# Nanobody loops against a THIF-type NAD/FAD binding fold domain from Petrosaviidae

Target, THIF-type NAD/FAD binding fold domain-containing protein: MGGGGGAEEELTAQETALYDRQIRVWGVDAQKRLSKAHVLVCGMNGTTTEFCKNIVLAGVGSLSLMDDHLVTEDDLNANFLIPHDESIYGGRSRAEVCCESLKDFNPMVRVAVEKGEPSLVFFIGLGVRIRST

Starting nanobody, with both chains numbered sequentially as shown: QVQLQESGGGLVQAGGSLRLSCAASGRTLIILTMGWYRQAPGKERELVATIRRSGITNYADSVRGRFTIARDNAKNTVYLQMNSLNPEDTAVYYCNAQDPGGPFGGAENYWGQGTQVTVSS

Co-folded model of the target and the binder:
Amino acid sequence: MGGGGGAEEELTAQETALYDRQIRVWGVDAQKRLSKAHVLVCGMNGTTTEFCKNIVLAGVGSLSLMDDHLVTEDDLNANFLIPHDESIYGGRSRAEVCCESLKDFNPMVRVAVEKGEPSLVFFIGLGVRIRST
Amino acid sequence: QVQLQESGGGLVQAGGSLRLSCAASGRTLIILTMGWYRQAPGKERELVATIRRSGITNYADSVRGRFTIARDNAKNTVYLQMNSLNPEDTAVYYCNAQDPGGPFGGAENYWGQGTQVTVSS
């Protein structure tokens, strides 16, 4: 069996092209480390949605969203990730709607809804935890 | 950089149909939203329709129900099907692609050269 087995994998040609601007700022090694990061964000509000957009555009490895509150009309003014279309947001959680919107920003990033409570086990792989106030 | 090439414009009689196409090339992975804008002589450029990578659409009220925007992500191409055309639709139609940027800015809009649509009565 042949095996590839370096400590770090190289960025793909697609990743290098997509992230060219930021690689010029912080370097390819920083970009590779970011692409392996797993981030959990608890609570979707104006501040956390801006953070989510930025790390998705930056190419974080994965992003999990935890927020089971149903979308309200107040959320439409506070959260730019929620389309002003009740057929899209009606009866759905803030995490579900924001997750769909975030996938549009960068197809290379895995974005998912997390339905459990945060735990230390979830972060064993050196994840980053962000809580909404 | 993204380059956009429109095609499909021309002369058509009122009540007729046209289909515009716009192919994107270059760094196409950065494109979140594609769309069409139009500019009639002496007027400001106005939104016609947009479509996100996911397929979510938005239309100007003046074209809703008559125009349909569609996107082929594999070909990096957006289409505008224009039905029930009237003389007020006469304009240069411009393809647009929007790059949301990254953590250090760099949001940009890219524009095509435009394609003339003329609707005669």

Structures and effects alike were computed, not measured: each effect reported here rests on how a structure prediction model scored the interface.

## CDR2 and the CDR3 tip

Trial 1 tested R53→K/G101→L/F104→P on the starting design. If you make these edits in this binder, predicted binding to the target goes down sharply. In the parent sequence, the R53 side chain in CDR2 hydrogen-bonded to the backbone of the target's D104 and lay against its P107. In CDR3, F104 sat on the target's Q22, V25 and W26, while G101 only grazed L57. The model settled on no trustworthy pose for the variant, so there are no new contacts to compare. Replacing an aromatic ring with proline probably cost surface against W26, but three edits came together and none can be singled out. The parent sequence stayed as it was.

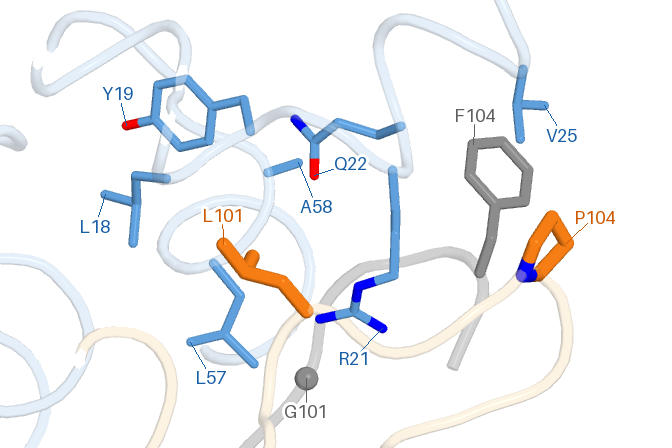
Close-up of G101→L and F104→P, with the old side chains gray, the new ones orange and target residues blue, among them L57, Q22 and V25. The close-ups each come from a single predicted structure, whose polar contacts are dashed; the description keeps to bonds found in a majority of the models.

Trial 2 tested R27→E/G101→F/P103→V. Carrying these edits, the binder was predicted to form a far weaker interaction with the target than the parent sequence did. R27, in CDR1, had hydrogen-bonded through its side chain to the backbone of the target's A17 and L18, despite sitting near the like-charged R21. In CDR3, P103 had rested on the target's Q22, L57 and A58. Again no reliable pose emerged. The acidic E27 could in principle have suited R21, but without a dependable structure the contacts explain nothing, and the three edits cannot be separated. None was kept.

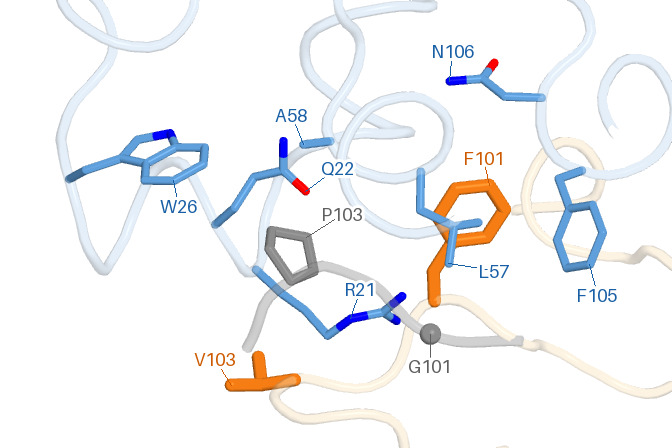
Close-up of G101→F and P103→V, with the variant laid onto the earlier design's pose and target residues including Q22, L57 and A58.

## The CDR1 face

Trial 3 tested I30→F/L32→P/G105→L. If these edits are engineered into this binder, the target is predicted to find it a tighter partner. I30 had touched only the target's L18; F30 covered L18, P107 and M108. P32 kept the contacts that L32 had made with D104 and F105, and L105, in CDR3, grazed R21 much as G105 had. Elsewhere, R52 gained a hydrogen bond to S101, while R27 lost its bond to the backbone of A17, L29 left Q14, and R53 lost its bond to the backbone of D104. The broader nonpolar surface of F30 may have helped, though the trial does not isolate it. All three edits were carried into the parent sequence.

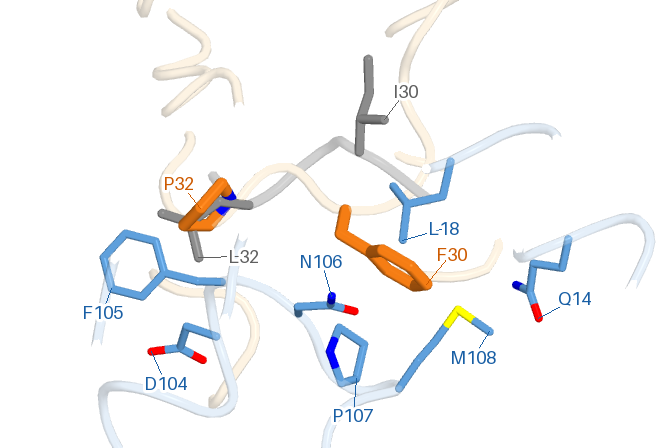
Close-up of I30→F and L32→P beside the target's L18, D104, F105, P107 and M108.

Trial 4 tested T28→P/L29→V, both in CDR1. With T28→P/L29→V, predicted binding improved over the parent sequence. T28 had made no lasting contact with the target, whereas P28 rested on A17. V29 gave up most of the contact that L29 had made with L18. A plausible reading is that the nonpolar contact gained at 28 outweighed the one reduced at 29, but the edits were tested only as a pair. Both were carried forward.

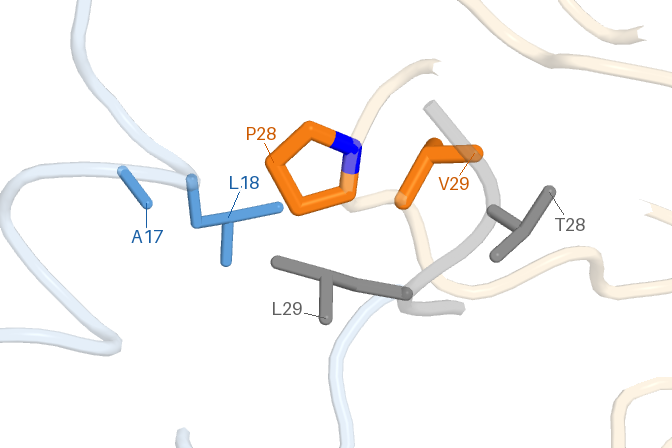
Close-up of T28→P and L29→V, with the old binder laid onto the new pose and the target's A17 and L18 drawn.

## Positions 31 and 109

Trial 5 tested I31→L/N109→D. Grafting these edits onto the parent sequence was predicted to leave its grip on the target about unchanged. I31 sits in CDR1 and N109 in CDR3, and neither the old nor the new side chains held any lasting contact with the target. With nothing gained or lost at the interface, a flat result is unsurprising. The parent sequence was kept.

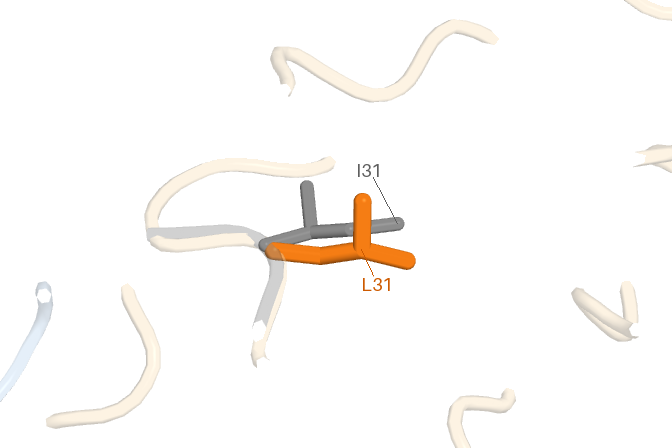
Close-up of I31→L, where no target residue is close enough to be drawn.

Trial 6 tested N109→D alone. If you make this edit in this binder, predicted binding to the target stays about where it was. D109, like N109, touched nothing on the target, so the added negative charge had no close partner there. Because this edit was neutral by itself, I31→L in the previous trial was probably close to neutral too. N109 stayed.

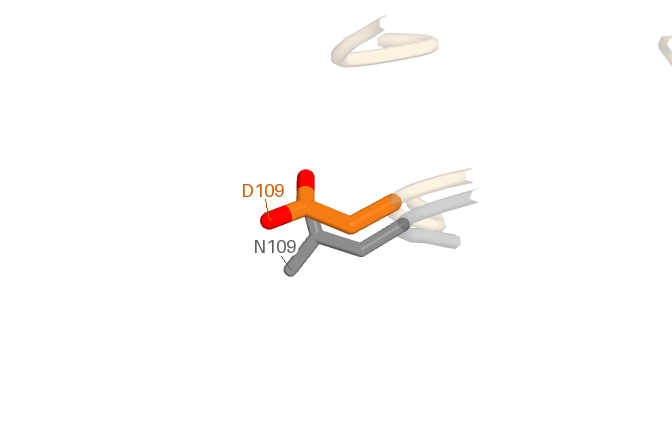
Close-up of N109→D, where no target residue is close enough to be drawn.

## Position 30 and the CDR3 aromatic

Trial 7 tested F30→I. Carrying I30, the binder was predicted to form an interaction that roughly matches that of the parent sequence. F30 now lay against the target's L18, N106, P107 and M108; I30 held only L18 and P107. At the same time, R52 in CDR2 gained a salt bridge with D104. That opposite-charge contact may have made up for the smaller nonpolar surface. F30 stayed in the parent sequence.

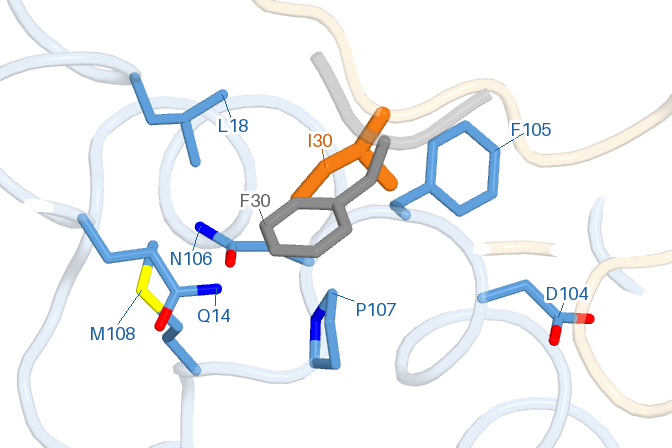
Close-up of F30→I near the target's L18, N106, P107 and M108.

Trial 8 tested F30→G/F104→Y. If these edits are engineered into this binder, the target is predicted to find it a much looser partner. G30 had no lasting contact with the target, so everything F30 had covered was given up. Y104 still rested on Q22, V25 and W26. V29 moved onto L18 and M108, and R53 regained a hydrogen bond to the backbone of D104, but P32 lost D104. The missing side chain at 30 is the likelier cause, although this pair alone does not prove it. Neither edit was kept.

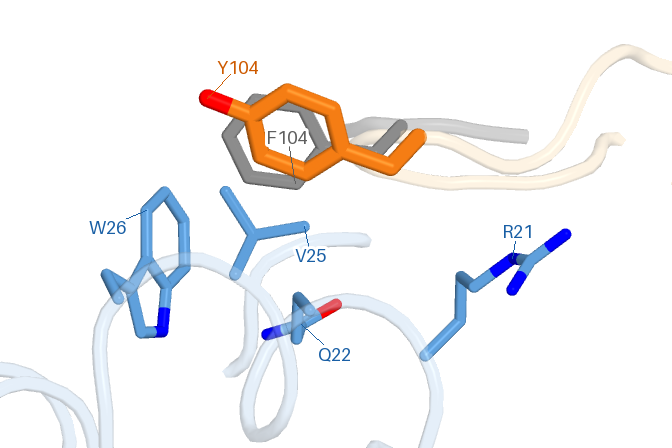
Close-up of F104→Y beside the target's Q22, V25 and W26.

## The CDR3 turn

Trial 9 tested G101→A. With G101→A, predicted binding deteriorated badly against the parent sequence. The residue itself did little in either form: G101 grazed the target's L57, and A101 grazed R21. The larger changes were in its neighbors. P100 lost F105, and F104 let go of Q22 and V25, packing on N54 instead and hydrogen-bonding to it through its own backbone. Even a small side chain at 101 seems to have disturbed how the rest of the loop sat. G101 was retained.

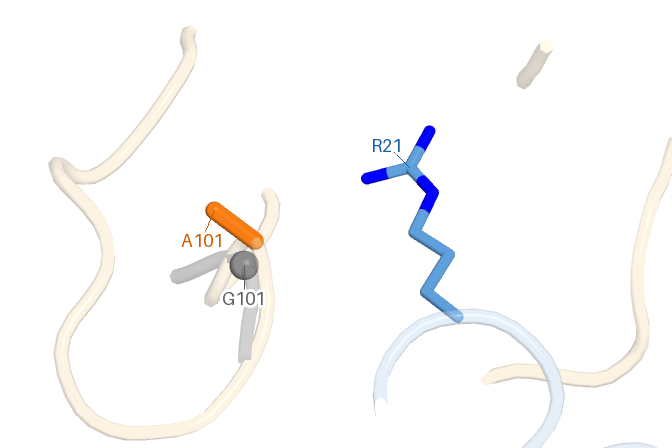
Close-up of G101→A, with the target's R21 drawn.

Trial 10 tested P100→M. Grafting this edit onto the parent sequence was predicted to loosen its grip on the target. M100 kept the contacts P100 had made with L57 and F105 and added K53. R52 gained a salt bridge with D104, and P103 gained L57. Yet F104 left Q22 and V25, and its backbone hydrogen-bonded to N54. The likeliest explanation is that the new contacts did not repay what the aromatic residue lost. P100 remained.

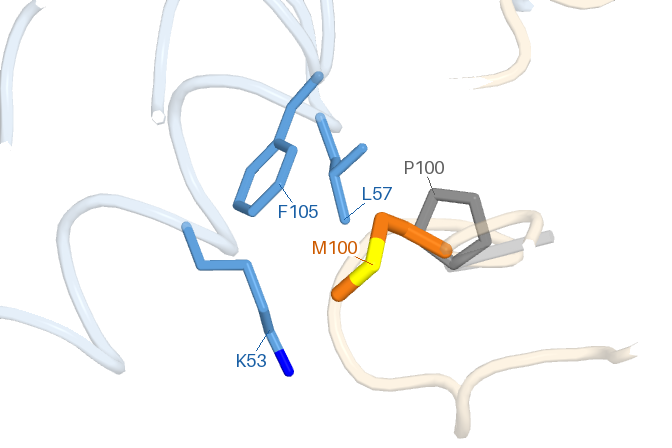
Close-up of P100→M beside the target's K53, L57 and F105.

## CDR1 and CDR3 together

Trial 11 tested P28→T/P103→L. If you make these edits in this binder, predicted binding to the target goes down sharply. P28 had rested on A17, while T28 merely brushed L18. P103 had packed on Q22, W26 and A58; L103 kept W26, reached N54 and lost the other two. Nonpolar contact was reduced in CDR1 and rearranged in CDR3, which could account for the drop, but the shares of the two edits are unknown. Both prolines stayed.

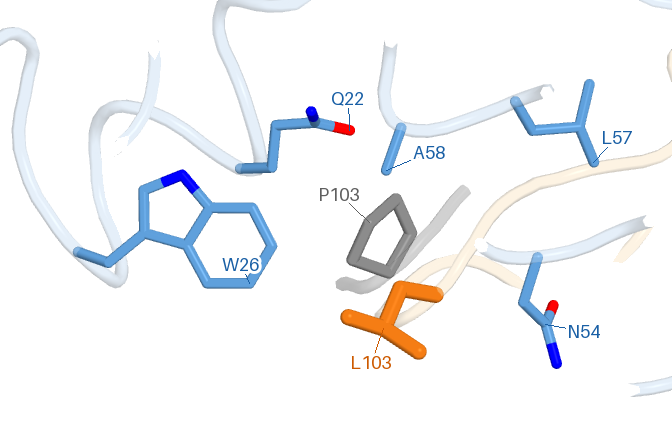
Close-up of P103→L near the target's Q22, W26, N54 and A58.

Trial 12 tested F30→Y/R53→S/L105→S. Carrying these edits, the binder was predicted to form a far weaker interaction than the parent sequence. F30 had covered L18, N106, P107 and M108; Y30 kept only P107 of these, packing also on D104 and hydrogen-bonding through its side chain to the D104 backbone. S53 barely met D104, where R53 had packed, and S105 barely met R21, where L105 had packed. R52 gained a salt bridge with D104 and V29 reached A17 and L18, but P28 lost A17, P32 lost F105 and I56 lost I88. The small, polar serines probably offered less surface, though no single edit can be blamed. All three were dropped.

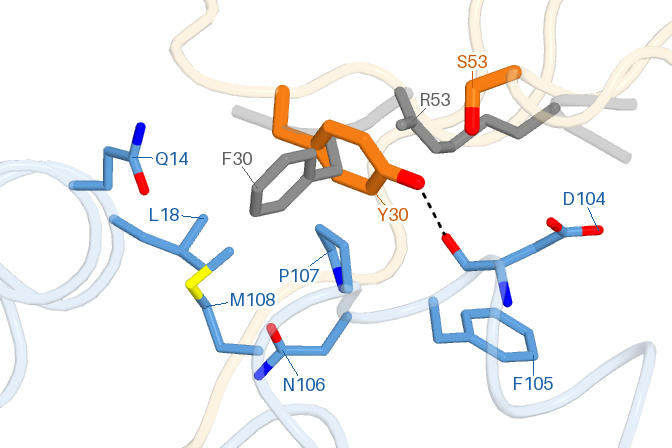
Close-up of F30→Y and R53→S near the target's L18, D104, P107 and M108.

## The CDR3 tip and its neighbors

Trial 13 tested F104→Y alone. If Y104 is engineered into this binder, the target is predicted to find it a nearly unchanged partner. Y104 lay on Q22, V25 and W26 just as F104 had, and R53 added a contact with P107. Tyrosine keeps the aromatic ring, which fits the flat result. It also suggests that the large loss with F30→G/F104→Y came mainly from position 30. F104 was kept.

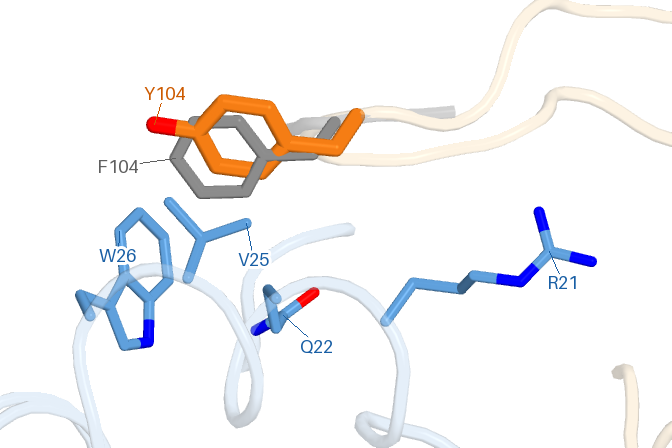
Close-up of F104→Y beside the target's Q22, V25 and W26.

Trial 14 tested P100→E/G101→S. With these edits, predicted binding deteriorated against the parent sequence. E100 kept L57 and F105 and formed a salt bridge with the target's K53, a sensible pairing of opposite charges. The backbone of S101 hydrogen-bonded to R21, Q1 also hydrogen-bonded to R21, R27 packed on R21, and P103 gained L57. Against this, F104 lost Q22, V25 and W26 altogether. That lost aromatic contact probably outweighed the polar gains, whichever edit caused it. Neither was carried forward.

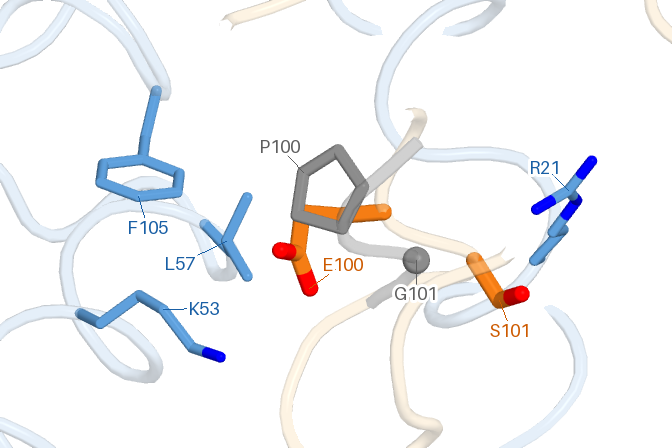
Close-up of P100→E and G101→S near the target's R21, K53, L57 and F105.

## CDR1 and its CDR2 neighbor

Trial 15 tested P32→Y. Grafting this edit onto the parent sequence was predicted to loosen its grip on the target severely. P32 had rested on D104 and F105, but Y32 held no lasting contact, and the whole pose shifted. F30 left L18, P107 and M108 for Q14, while I31 moved onto A17 and L18. The bulk of tyrosine may not have fitted where the compact proline had been. P32 stayed.

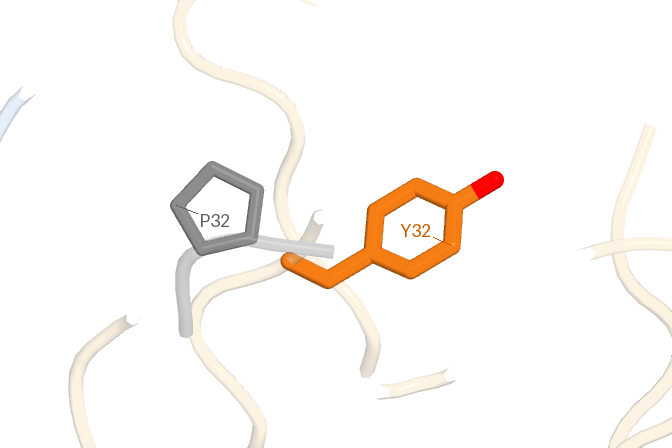
Close-up of P32→Y, with the old binder laid onto the new pose and no target residue close enough to be drawn.

Trial 16 tested F30→V. If you make this edit in this binder, predicted binding to the target goes down sharply. V30 held none of the contacts F30 had made with L18, N106, P107 and M108. P32 also lost D104, and R53 gained only P107. Valine is nonpolar but smaller than phenylalanine or isoleucine, so reach is a reasonable explanation. F30 was retained.

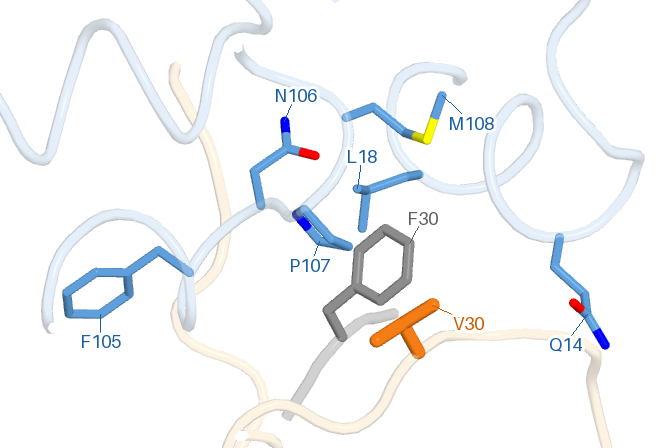
Close-up of F30→V near the target's L18, N106, P107 and M108.

Trial 17 tested P28→M. Carrying M28, the binder was predicted to form a stronger interaction with the target than the parent sequence did. P28 had touched only A17; M28 covered Q14, A17 and L18. The longer, nonpolar side chain probably gained from spreading over more of the helix surface. M28 was carried into the parent sequence.

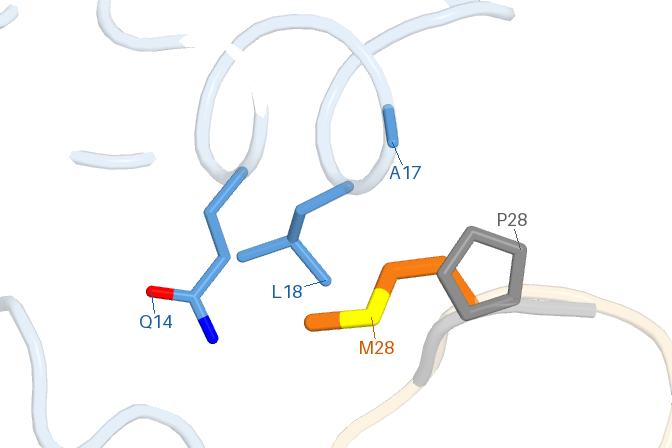
Close-up of P28→M beside the target's Q14, A17 and L18.

Trial 18 tested R53→Y. If Y53 is engineered into this binder, the target is predicted to find it a much looser partner. R53 had packed on the acidic D104; Y53 packed on P107 instead. S54 gained a hydrogen bond to D104, but M28 lost Q14, A17 and L18. Losing a positive charge beside D104 may have contributed, though the contacts do not show why M28 came away as well. R53 stayed.

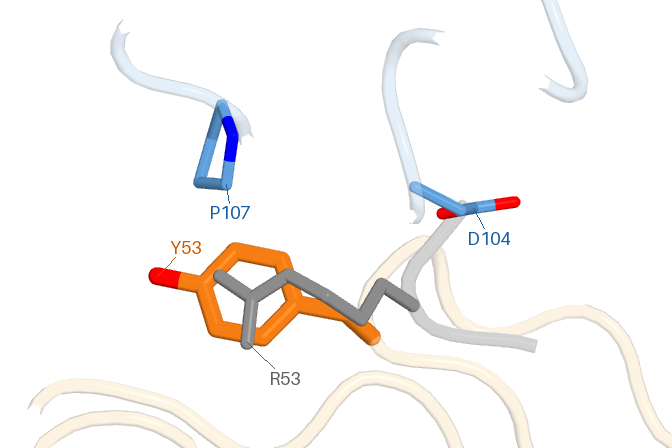
Close-up of R53→Y near the target's D104 and P107.

## The resulting interface

The best design overall was the parent sequence after P28→M. Relative to the start it carried T28→M/L29→V/I30→F/L32→P/G105→L, and its predicted binding was far better.

Final nanobody: QVQLQESGGGLVQAGGSLRLSCAASGRMVFIPTMGWYRQAPGKERELVATIRRSGITNYADSVRGRFTIARDNAKNTVYLQMNSLNPEDTAVYYCNAQDPGGPFLGAENYWGQGTQVTVSS

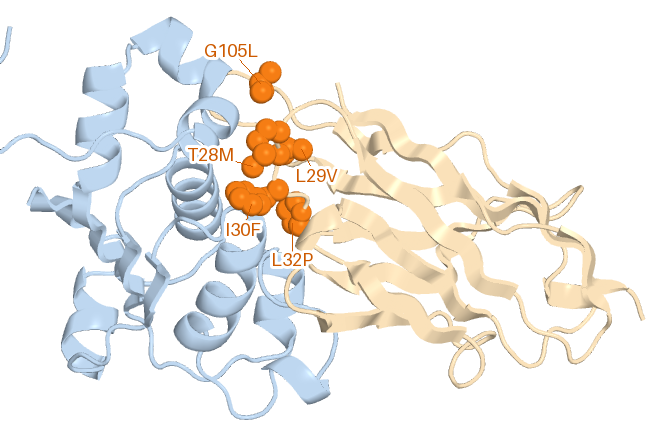
The whole final complex, with the target pale blue, the binder pale orange and the side chains that differ from the start shown as orange spheres.

## What this target wants from a binder

The predictions favor a nonpolar CDR1 surface. At 28, a long, flexible side chain such as methionine suits the target's Q14, A17 and L18. At 30, phenylalanine covers L18, N106, P107 and M108; isoleucine did about as well, whereas valine did far worse. Glycine and tyrosine there also came with large losses, but alongside other edits. At 32, compact proline is favored over tyrosine against D104 and F105, while its advantage over leucine was never isolated.

In CDR2, keep arginine at 53, near the acidic D104: tyrosine was much worse, and lysine and serine failed only in combinations. In the final model, R52 also forms a salt bridge with D104 and a hydrogen bond to S101, and I56 rests on I88.

In CDR3, keep an aromatic residue at 104 for Q22, V25 and W26; phenylalanine and tyrosine were nearly equal. Keep glycine at 101, since even alanine was costly, and proline at 100, against L57 and F105. Proline at 103 is the safer choice, though its replacements were never tested alone.

Avoid trading away these nonpolar contacts for a new polar one. Several variants gained a salt bridge or hydrogen bond and were still predicted to bind worse. Positions such as 109, which do not touch the target, offer little to gain from the change tried there.